Researcher: The surface this binder covers is a stretch of loops on serine acetyltransferase, where small hydrophobic side chains lie among polar groups and exposed backbone. The binder is a helical miniprotein of 91 residues.

Target sequence: MDEPCDIGEGTRIWHFCHVSAGARIGRDCVLGQNVFVAGTAVIGDGVRIQNNVSVYDGALVEDDVFLGPSAVLTNVVNPRAQIDRRAFLDRTRIRRGATVGANATIVCGVTIGRHAFIGAGAVVTRDVPDYALVTGVPARRTGWMSRHGHKLVASRDGLMRCPESGYRYERRGDIVRCLDLDEDAPLPAPRAPLPAPRAAAARHYRDLPPAEGDEG

Starting binder: SNNERVMAELMALRRQIVKVHVALAQQVEEGDVDHEALLEAARRIREKVERILEENPDLNPQVRQNGQNVLQIVRRVQSLVREQQAIDEAQ

Folding the sequences together gives this model.
């Protein structure tokens, strides 16, 4: 770990990590093994960074983001630029509560919206709207995700609903918002578990904080 | 140490396969995918990782797992290129 760095209280960093001088990391984060953090990167509070993640220069990772194993936040916008085009480099922004799946790649200069979900192995080359589920190479939107980590289900009243919480989400074009919880409010403590449909909801149920340790 | 040296080599190779992965995405967007070139690049990376793991049997388990993780990325990228090739050849 290079000095000086600004690392918040309660943050845990595992073996083989390299945190460059100048990097800023908030409180209560968890960095897995072999994580690289560049000196101009800024990481908020409560961020979980799994093993083998690289957070390159200019990256801004907001609170409560999850970066899955081997995810990459690149710092090159155009790999065909044999001409020096460093003036085109833009910051990568990963907004609060977003999830980046294992082995996903985020191209420099994109913004990943709040609570967006990047599917495993996806290559994101364009901005991702809040709550969007994007998958594939190149990544394309294939759905919308609740704050509880479930694919939102359309209902007859024109809204989408989380199958676990019942929370309602309104979609107007590419703008999605939760009607039952303020954008900046934390998720409330879990209620008594609902009888979950066996196929769809079981995996999403296990993603609920703080129910992760209940053995599902 | 040998673990640190091998980790650095594996991370360099990981960066290389990430470039192939991004190149696939960009070529799909442009509508002009060079499947053979992408597969060959991935193959060369795979062979280097396999050689490193074979030549260093005493690696720290975490370093060895990193090598296996790079191989998984390579295999997934190769699979994606082949899937794209099938799509392109059907059109």
């Amino acid at each position: 770990m290079d000095e000086p760095c600004d690392i918040g209280e309660g943050t845990r960093i595992w073996h083989f990590c390299h945190v460059s001088a100048g990097a800023r990391i908030g409180r209560d984060c968890v960095l897995g093994q072999n994580v690289f953090v560049a000196g101009t990167a800024v990481i908020g509070d409560g961020v979980r960074i799994q093993n083998n993640v690289s957070v390159y220069d200019g990256a801004l990772v907001e609170d409560d983001v999850f970066l899955g194993p081997s995810a990459v936040l690149t710092n090159v916008v155009n790999p065909r630029a044999q001409i020096d085009r460093r003036a085109f480099l833009d910051r990568t922004r990963i907004r609060r509560g977003a999830t980046v799946g294992a082995n996903a790649t985020i191209v420099c200069g994109v913004t990943i919206g709040r609570h967006a979900f990047i599917g495993a192995g996806a290559v994101v080359t364009r901005d991702v709207p809040d709550y969007a589920l994007v998958t594939g190479v190149p990544a394309r939107r294939t759905g919308w995700m609740s704050r509880h980590g479930h694919k939102l289900v359309a209902s007859r009243d024109g809204l989408m609903r989380c199958p676990e919480s019942g929370y309602r989400y309104e979609r107007r074009g590419d703008i999605v918002r939760c009607l039952d919880l303020d954008e900046d409010a934390p998720l409330p403590a879990p209620r008594a578990p609902l009888p979950a449909p066996r196929a769809a909801a079981a995996r999403h149920y296990r993603d609920l904080p703080p129910a992760e340790g209940d053995e599902g | 140490s040998n673990n640190e040296r091998v980790m650095a080599e594996l991370m360099a190779l990981r960066r290389q396969i990430v470039k192939v992965h991004v190149a696939l995405a960009q070529q799909v967007e442009e509508g002009d995918v060079d499947h053979e070139a992408l597969l060959e690049a991935a193959r060369r990376i795979r062979e280097k990782v396999e050689r490193i793991l074979e030549e260093n049997p005493d690696l720290n388990p975490q370093v060895r797992q990193n090598g296996q993780n790079v191989l998984q990325i390579v295999r997934r990228v190769q699979s994606l290129v082949r899937e794209q090739q099938a799509i392109d050849e059907a059109q």

Modeller: All the structures and outcomes here come from computer prediction, with no experimental check. Each variant is compared with the template, meaning the best design so far, and swaps always refer to the binder.

Researcher: On helix 1, L24 rests against target V137. What does L24M do?

Modeller: It is expected to hurt, so the template stays. The variant has no reliable placement on the target, leaving no new contacts to read. Possibly the more flexible methionine holds V137 less neatly than branched leucine.

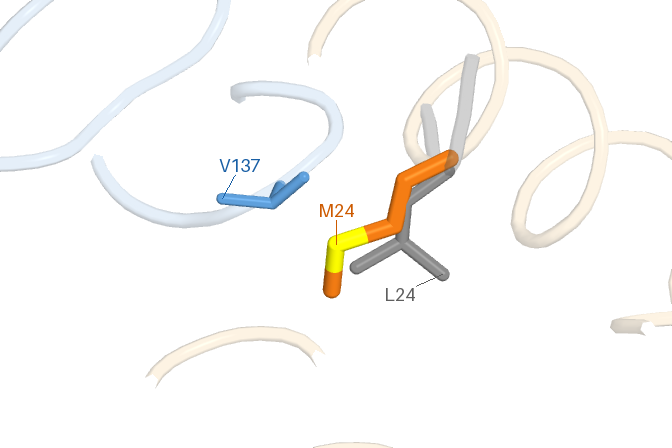
L24M beside target V137, with the old side chain in gray, the new one in orange and the target residue in blue. In every panel, a dashed line is a polar contact in that particular model; the text goes by what most predictions agree on, which may be fewer bonds.

Researcher: I73, on helix 3, lies against target N103. How does I73R fare?

Modeller: It is predicted to boost binding greatly, and becomes the template. R73 hydrogen-bonds to the backbone of target S70 and N103, and to T105. Elsewhere, binder R15 meets target Y56, while binder H21 loses its hydrogen bond to target G121. Arginine probably suits this polar patch because it reaches far and offers hydrogen-bond donors that isoleucine lacks.

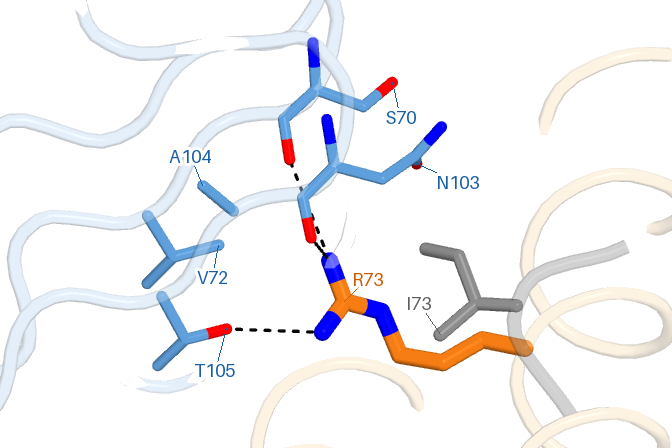
I73R among target S70, V72, N103, A104 and T105.

Researcher: N69, also on helix 3, only grazes target N52. What about N69D?

Modeller: Predicted binding is about the same, and the swap is not kept. D69 has no lasting target contact, and binder M7 loses touch with target N34. Neither contact seems to contribute much in this template.

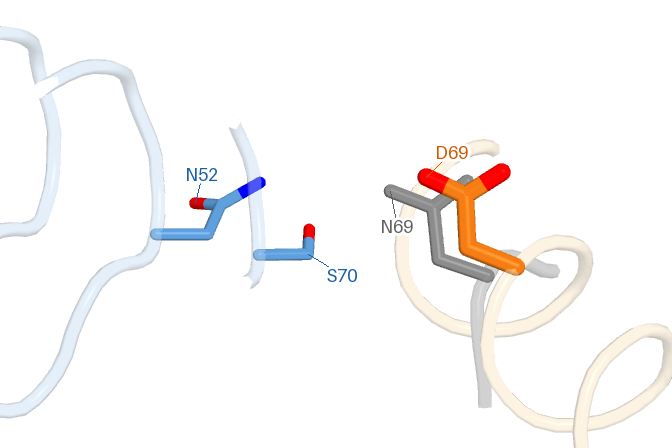
N69D near target N52 and S70.

Researcher: R76 on that helix has no consistent partner on the target. What happens with R76L?

Modeller: This is expected to help, and it joins the template. L76 settles against target N103, binder R73 gains a hydrogen bond to that same residue, and binder H21 regains its bond to the backbone of target G121. Leucine may supply a compact packing surface that steadies the neighbouring polar contacts.

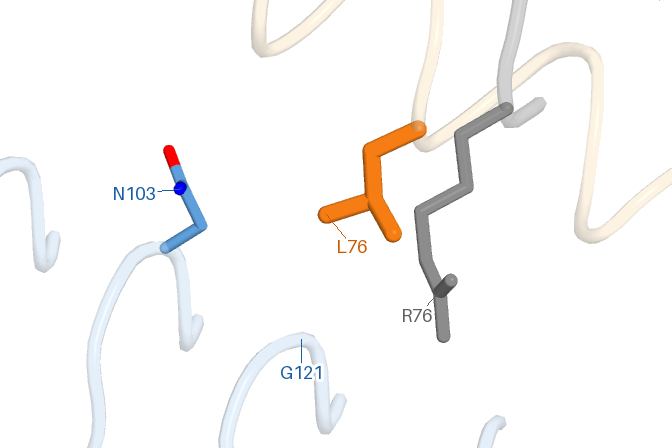
R76L with target N103 and G121.

Researcher: A25 on helix 1 nestles against target V123, V137 and P138. How does A25L compare?

Modeller: It is predicted to diminish binding sharply, so alanine stays. No dependable bound arrangement emerges. The likely trouble is space: although the patch is hydrophobic, the helix seems to lie too close to admit leucine.

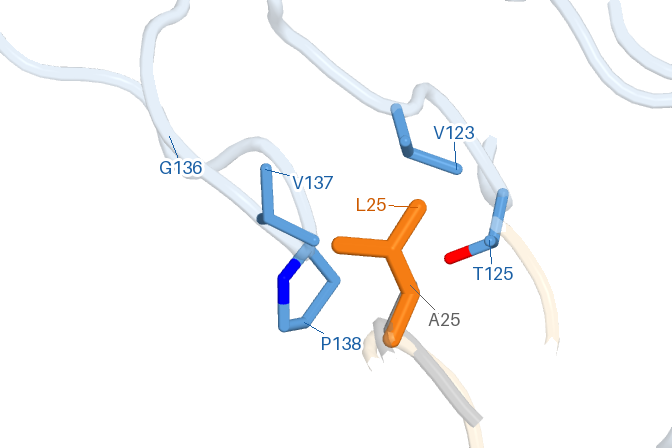
A25L, laid onto the earlier design's pose, with target V123, T125, G136, V137 and P138.

Researcher: Take A25Y+N60Y. A25 has that same hydrophobic patch, and N60, in a binder loop, brushes target F16.

Modeller: The pair is expected to hurt badly and is dropped. Again the binder cannot be placed with confidence. The two effects cannot be separated, though crowding at position 25 would agree with A25L.

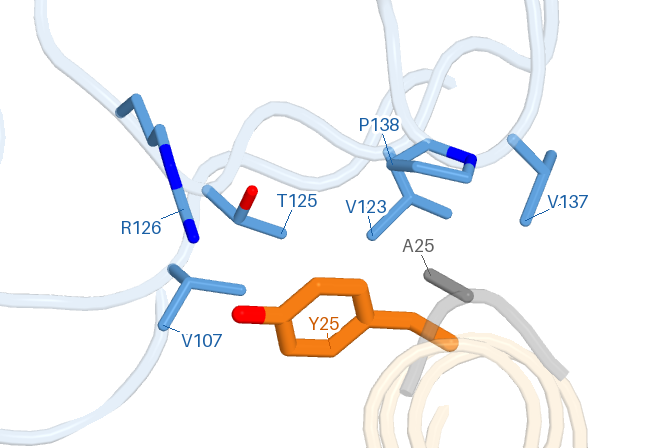
A25Y with target V107, V123, T125, R126, V137 and P138.

Researcher: L76 now leans on target N103. What does L76P do?

Modeller: Proline is predicted to diminish binding, so the template keeps leucine. P76 makes no stable target contact, and binder H21 loses target G121 and V137. New contacts appear, including binder E29 with target T125 and binder L80 with target V137, but apparently do not compensate. Proline lacks a backbone amide hydrogen and may distort helix 3, besides removing leucine's packing.

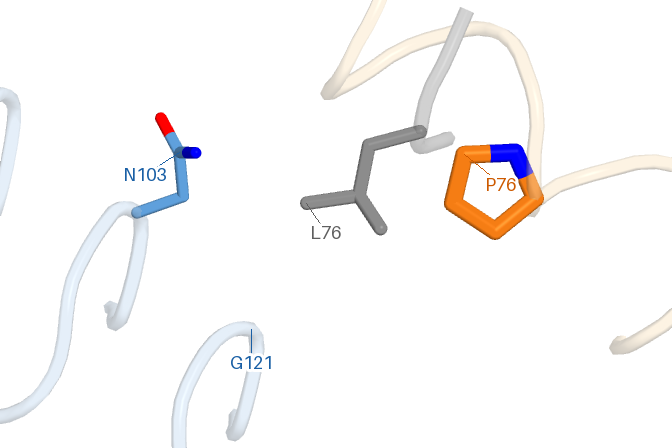
L76P beside target N103 and G121.

Researcher: Consider H21R+Q62H. H21 on helix 1 bonds to the backbone of target G121 and touches V123 and V137. Q62 on helix 3 lies against target F16 and bonds to Q33.

Modeller: Together they are expected to hurt a great deal, and neither is kept. R21 bonds to the backbone of target N103 and G121 and still touches V123, but not V137. H62 retains target F16 without the Q33 bond. Binder A25 also loses target V137, and binder R73 shifts from target N103 toward N52 and S70. Perhaps the two arginines compete for one polar patch, but neither swap can be blamed alone.

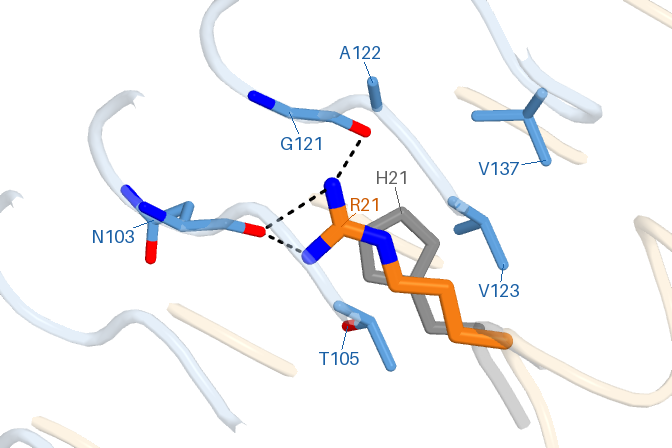
H21R among target N103, T105, G121, A122, V123 and V137.

Researcher: And R14S+R73W? R14 on helix 1 hydrogen-bonds to target S54 and the N52 backbone. Binder R73 bonds to target N103, T105 and the S70 backbone.

Modeller: That variant is predicted to diminish binding severely, leaving the template unchanged. S14 has no persistent target contact, while W73 lies against target S70, V72 and N103 without arginine's hydrogen bonds. Losing both polar anchors probably outweighs the aromatic packing, though each swap's share is unknown.

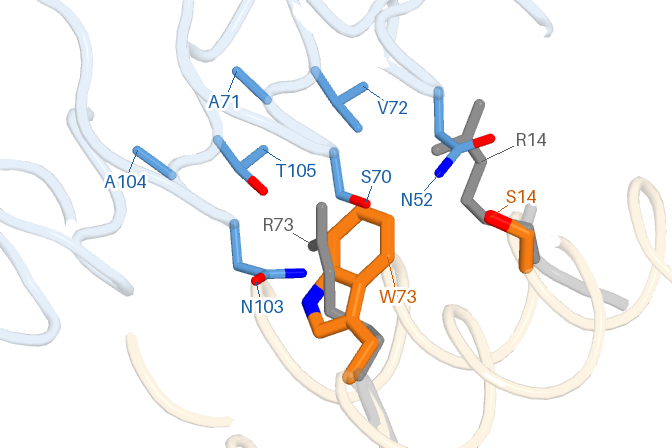
R14S+R73W with target N52, S70, A71, V72, N103, A104 and T105.

Researcher: Back in the binder loop, N60 just skims target F16. What about N60E?

Modeller: Little change in binding is expected, so asparagine stays. E60 finds no regular partner, and a salt bridge appears between binder E30 and target R80 without evident benefit. Position 60 seems peripheral.

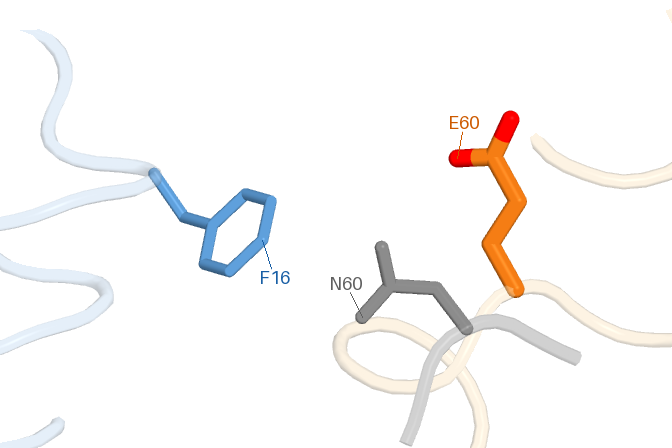
N60E near target F16.

Researcher: On helix 1, R15 lightly touches target Y56, and E29 forms salt bridges with target R126 and R140. How does R15K+E29D do?

Modeller: It is predicted to leave binding roughly level and is not carried forward. K15 rests on target Y56. D29 keeps the bridge to target R140 and touches P138, but loses R126. Both swaps preserve charge, which may explain the tolerance.

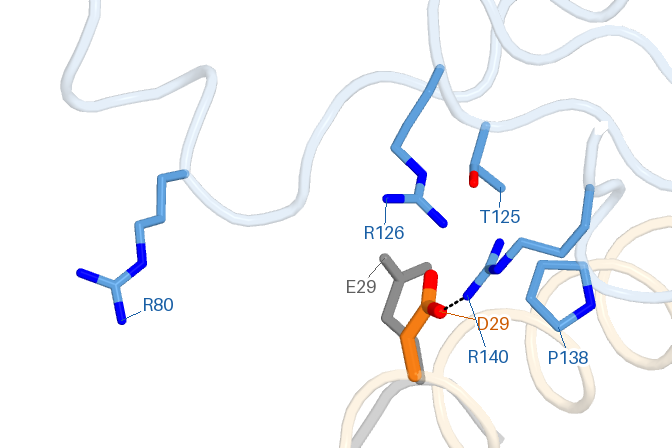
E29D with target R80, T125, R126, P138 and R140.

Researcher: V22 on helix 1 sits against target V107. What comes of V22W?

Modeller: Tryptophan is expected to hurt greatly, so valine remains. W22 still meets target V107, and binder R14 even gains a hydrogen bond to target N52, so the contacts do not explain the result. The large ring may simply fit poorly.

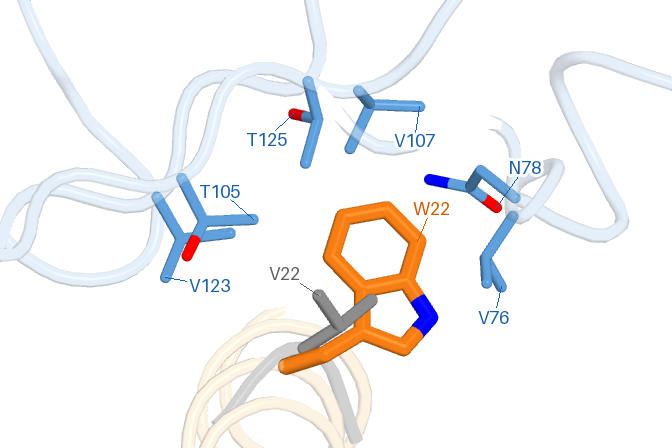
V22W among target V76, N78, T105, V107, V123 and T125.

Researcher: What about Q26Y+L80Q? Q26 on helix 1 has no settled contact in this template, and L80 on helix 3 grazes target G121 and V137.

Modeller: The pair is predicted to boost binding, and both swaps enter the template. Y26 lies against target N78 and T125. Q80 hydrogen-bonds to the backbone of target G121, while binder H21 stops packing there. Tyrosine's broad ring and glutamine's amide each plausibly suit their surroundings, but the credit cannot be divided.

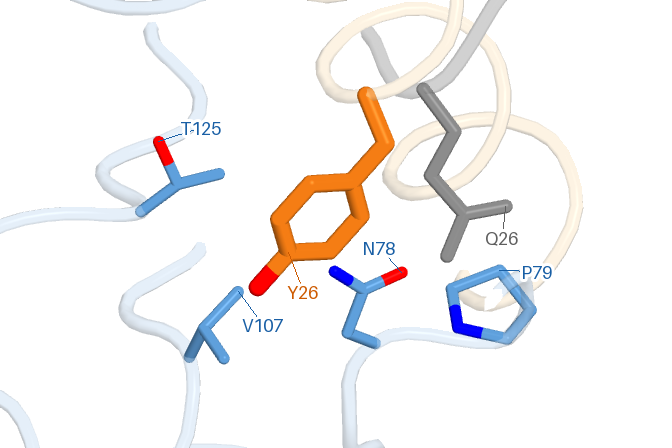
Q26Y with target N78, P79, V107 and T125.

Researcher: On helix 3, Q62 contacts target F16 and Q72 brushes target N103. How does Q62S+Q72R compare?

Modeller: Expected binding hardly moves, and the template stands. S62 still touches target F16, while R72 has no sustained contact. This suggests that neither glutamine is essential.

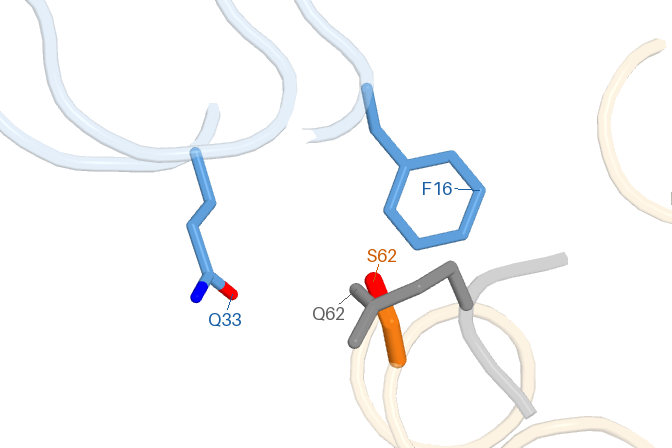
Q62S beside target F16 and Q33.

Researcher: With L76 still resting on target N103, what does L76T do?

Modeller: It is expected to hurt and is set aside. T76 loses that packing and only skims target G121. Threonine is shorter, more polar and less comfortable in a helix. Alongside arginine and proline, this suggests the position favors a helix-friendly hydrophobic residue that reaches target N103.

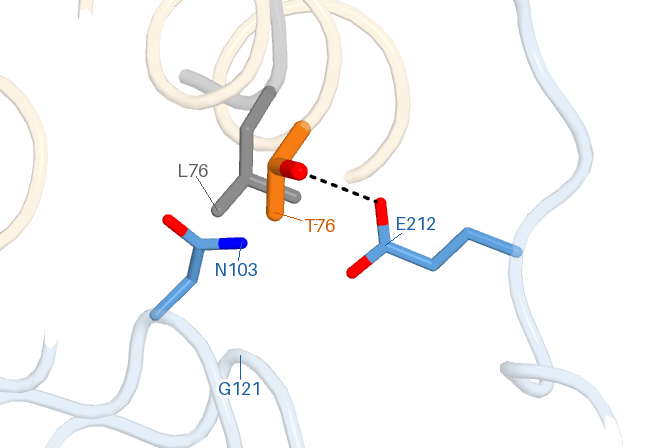
L76T with target N103, G121 and E212.

Researcher: Which design comes out best overall?

Modeller: The one carrying I73R+R76L+Q26Y+L80Q. Together these swaps are predicted to boost binding greatly over the start, and the interface is modelled with confidence.

Its sequence: SNNERVMAELMALRRQIVKVHVALAYQVEEGDVDHEALLEAARRIREKVERILEENPDLNPQVRQNGQNVLQRVRLVQSQVREQQAIDEAQ

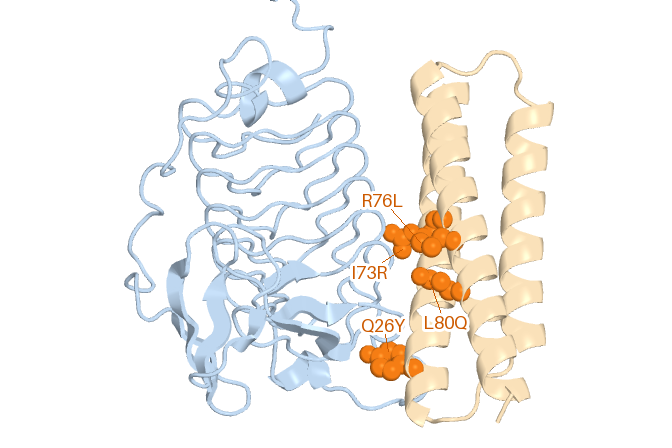
The whole final complex, with the target in pale blue, the binder in pale orange and side chains that differ from the start as orange spheres.

Researcher: So what does this target want from a binder?

Modeller: The predictions favor long hydrogen-bond donors facing its polar loops. The clearest case is binder R73, reaching target T105 and the S70 backbone, with binder L76 packed nearby on target N103. They also favor binder R14 at target N52 and S54, binder Q80 at the backbone of target G121, and binder Y26 across target N78 and T125, though that evidence comes from paired swaps.

Against the hydrophobic patch, they favor a close fit along helix 1: small A25 at target V123 and P138, compact V22 at target V107, and L24 at target V137. Binder H21 also looks worth keeping, again on paired evidence. Binder positions 15, 29, 60, 62, 69 and 72 appear to tolerate some change.

The predictions argue against bulk at binder positions 22 and 25, methionine at 24, proline or threonine at 76, and giving up the arginines at 14 and 73 together.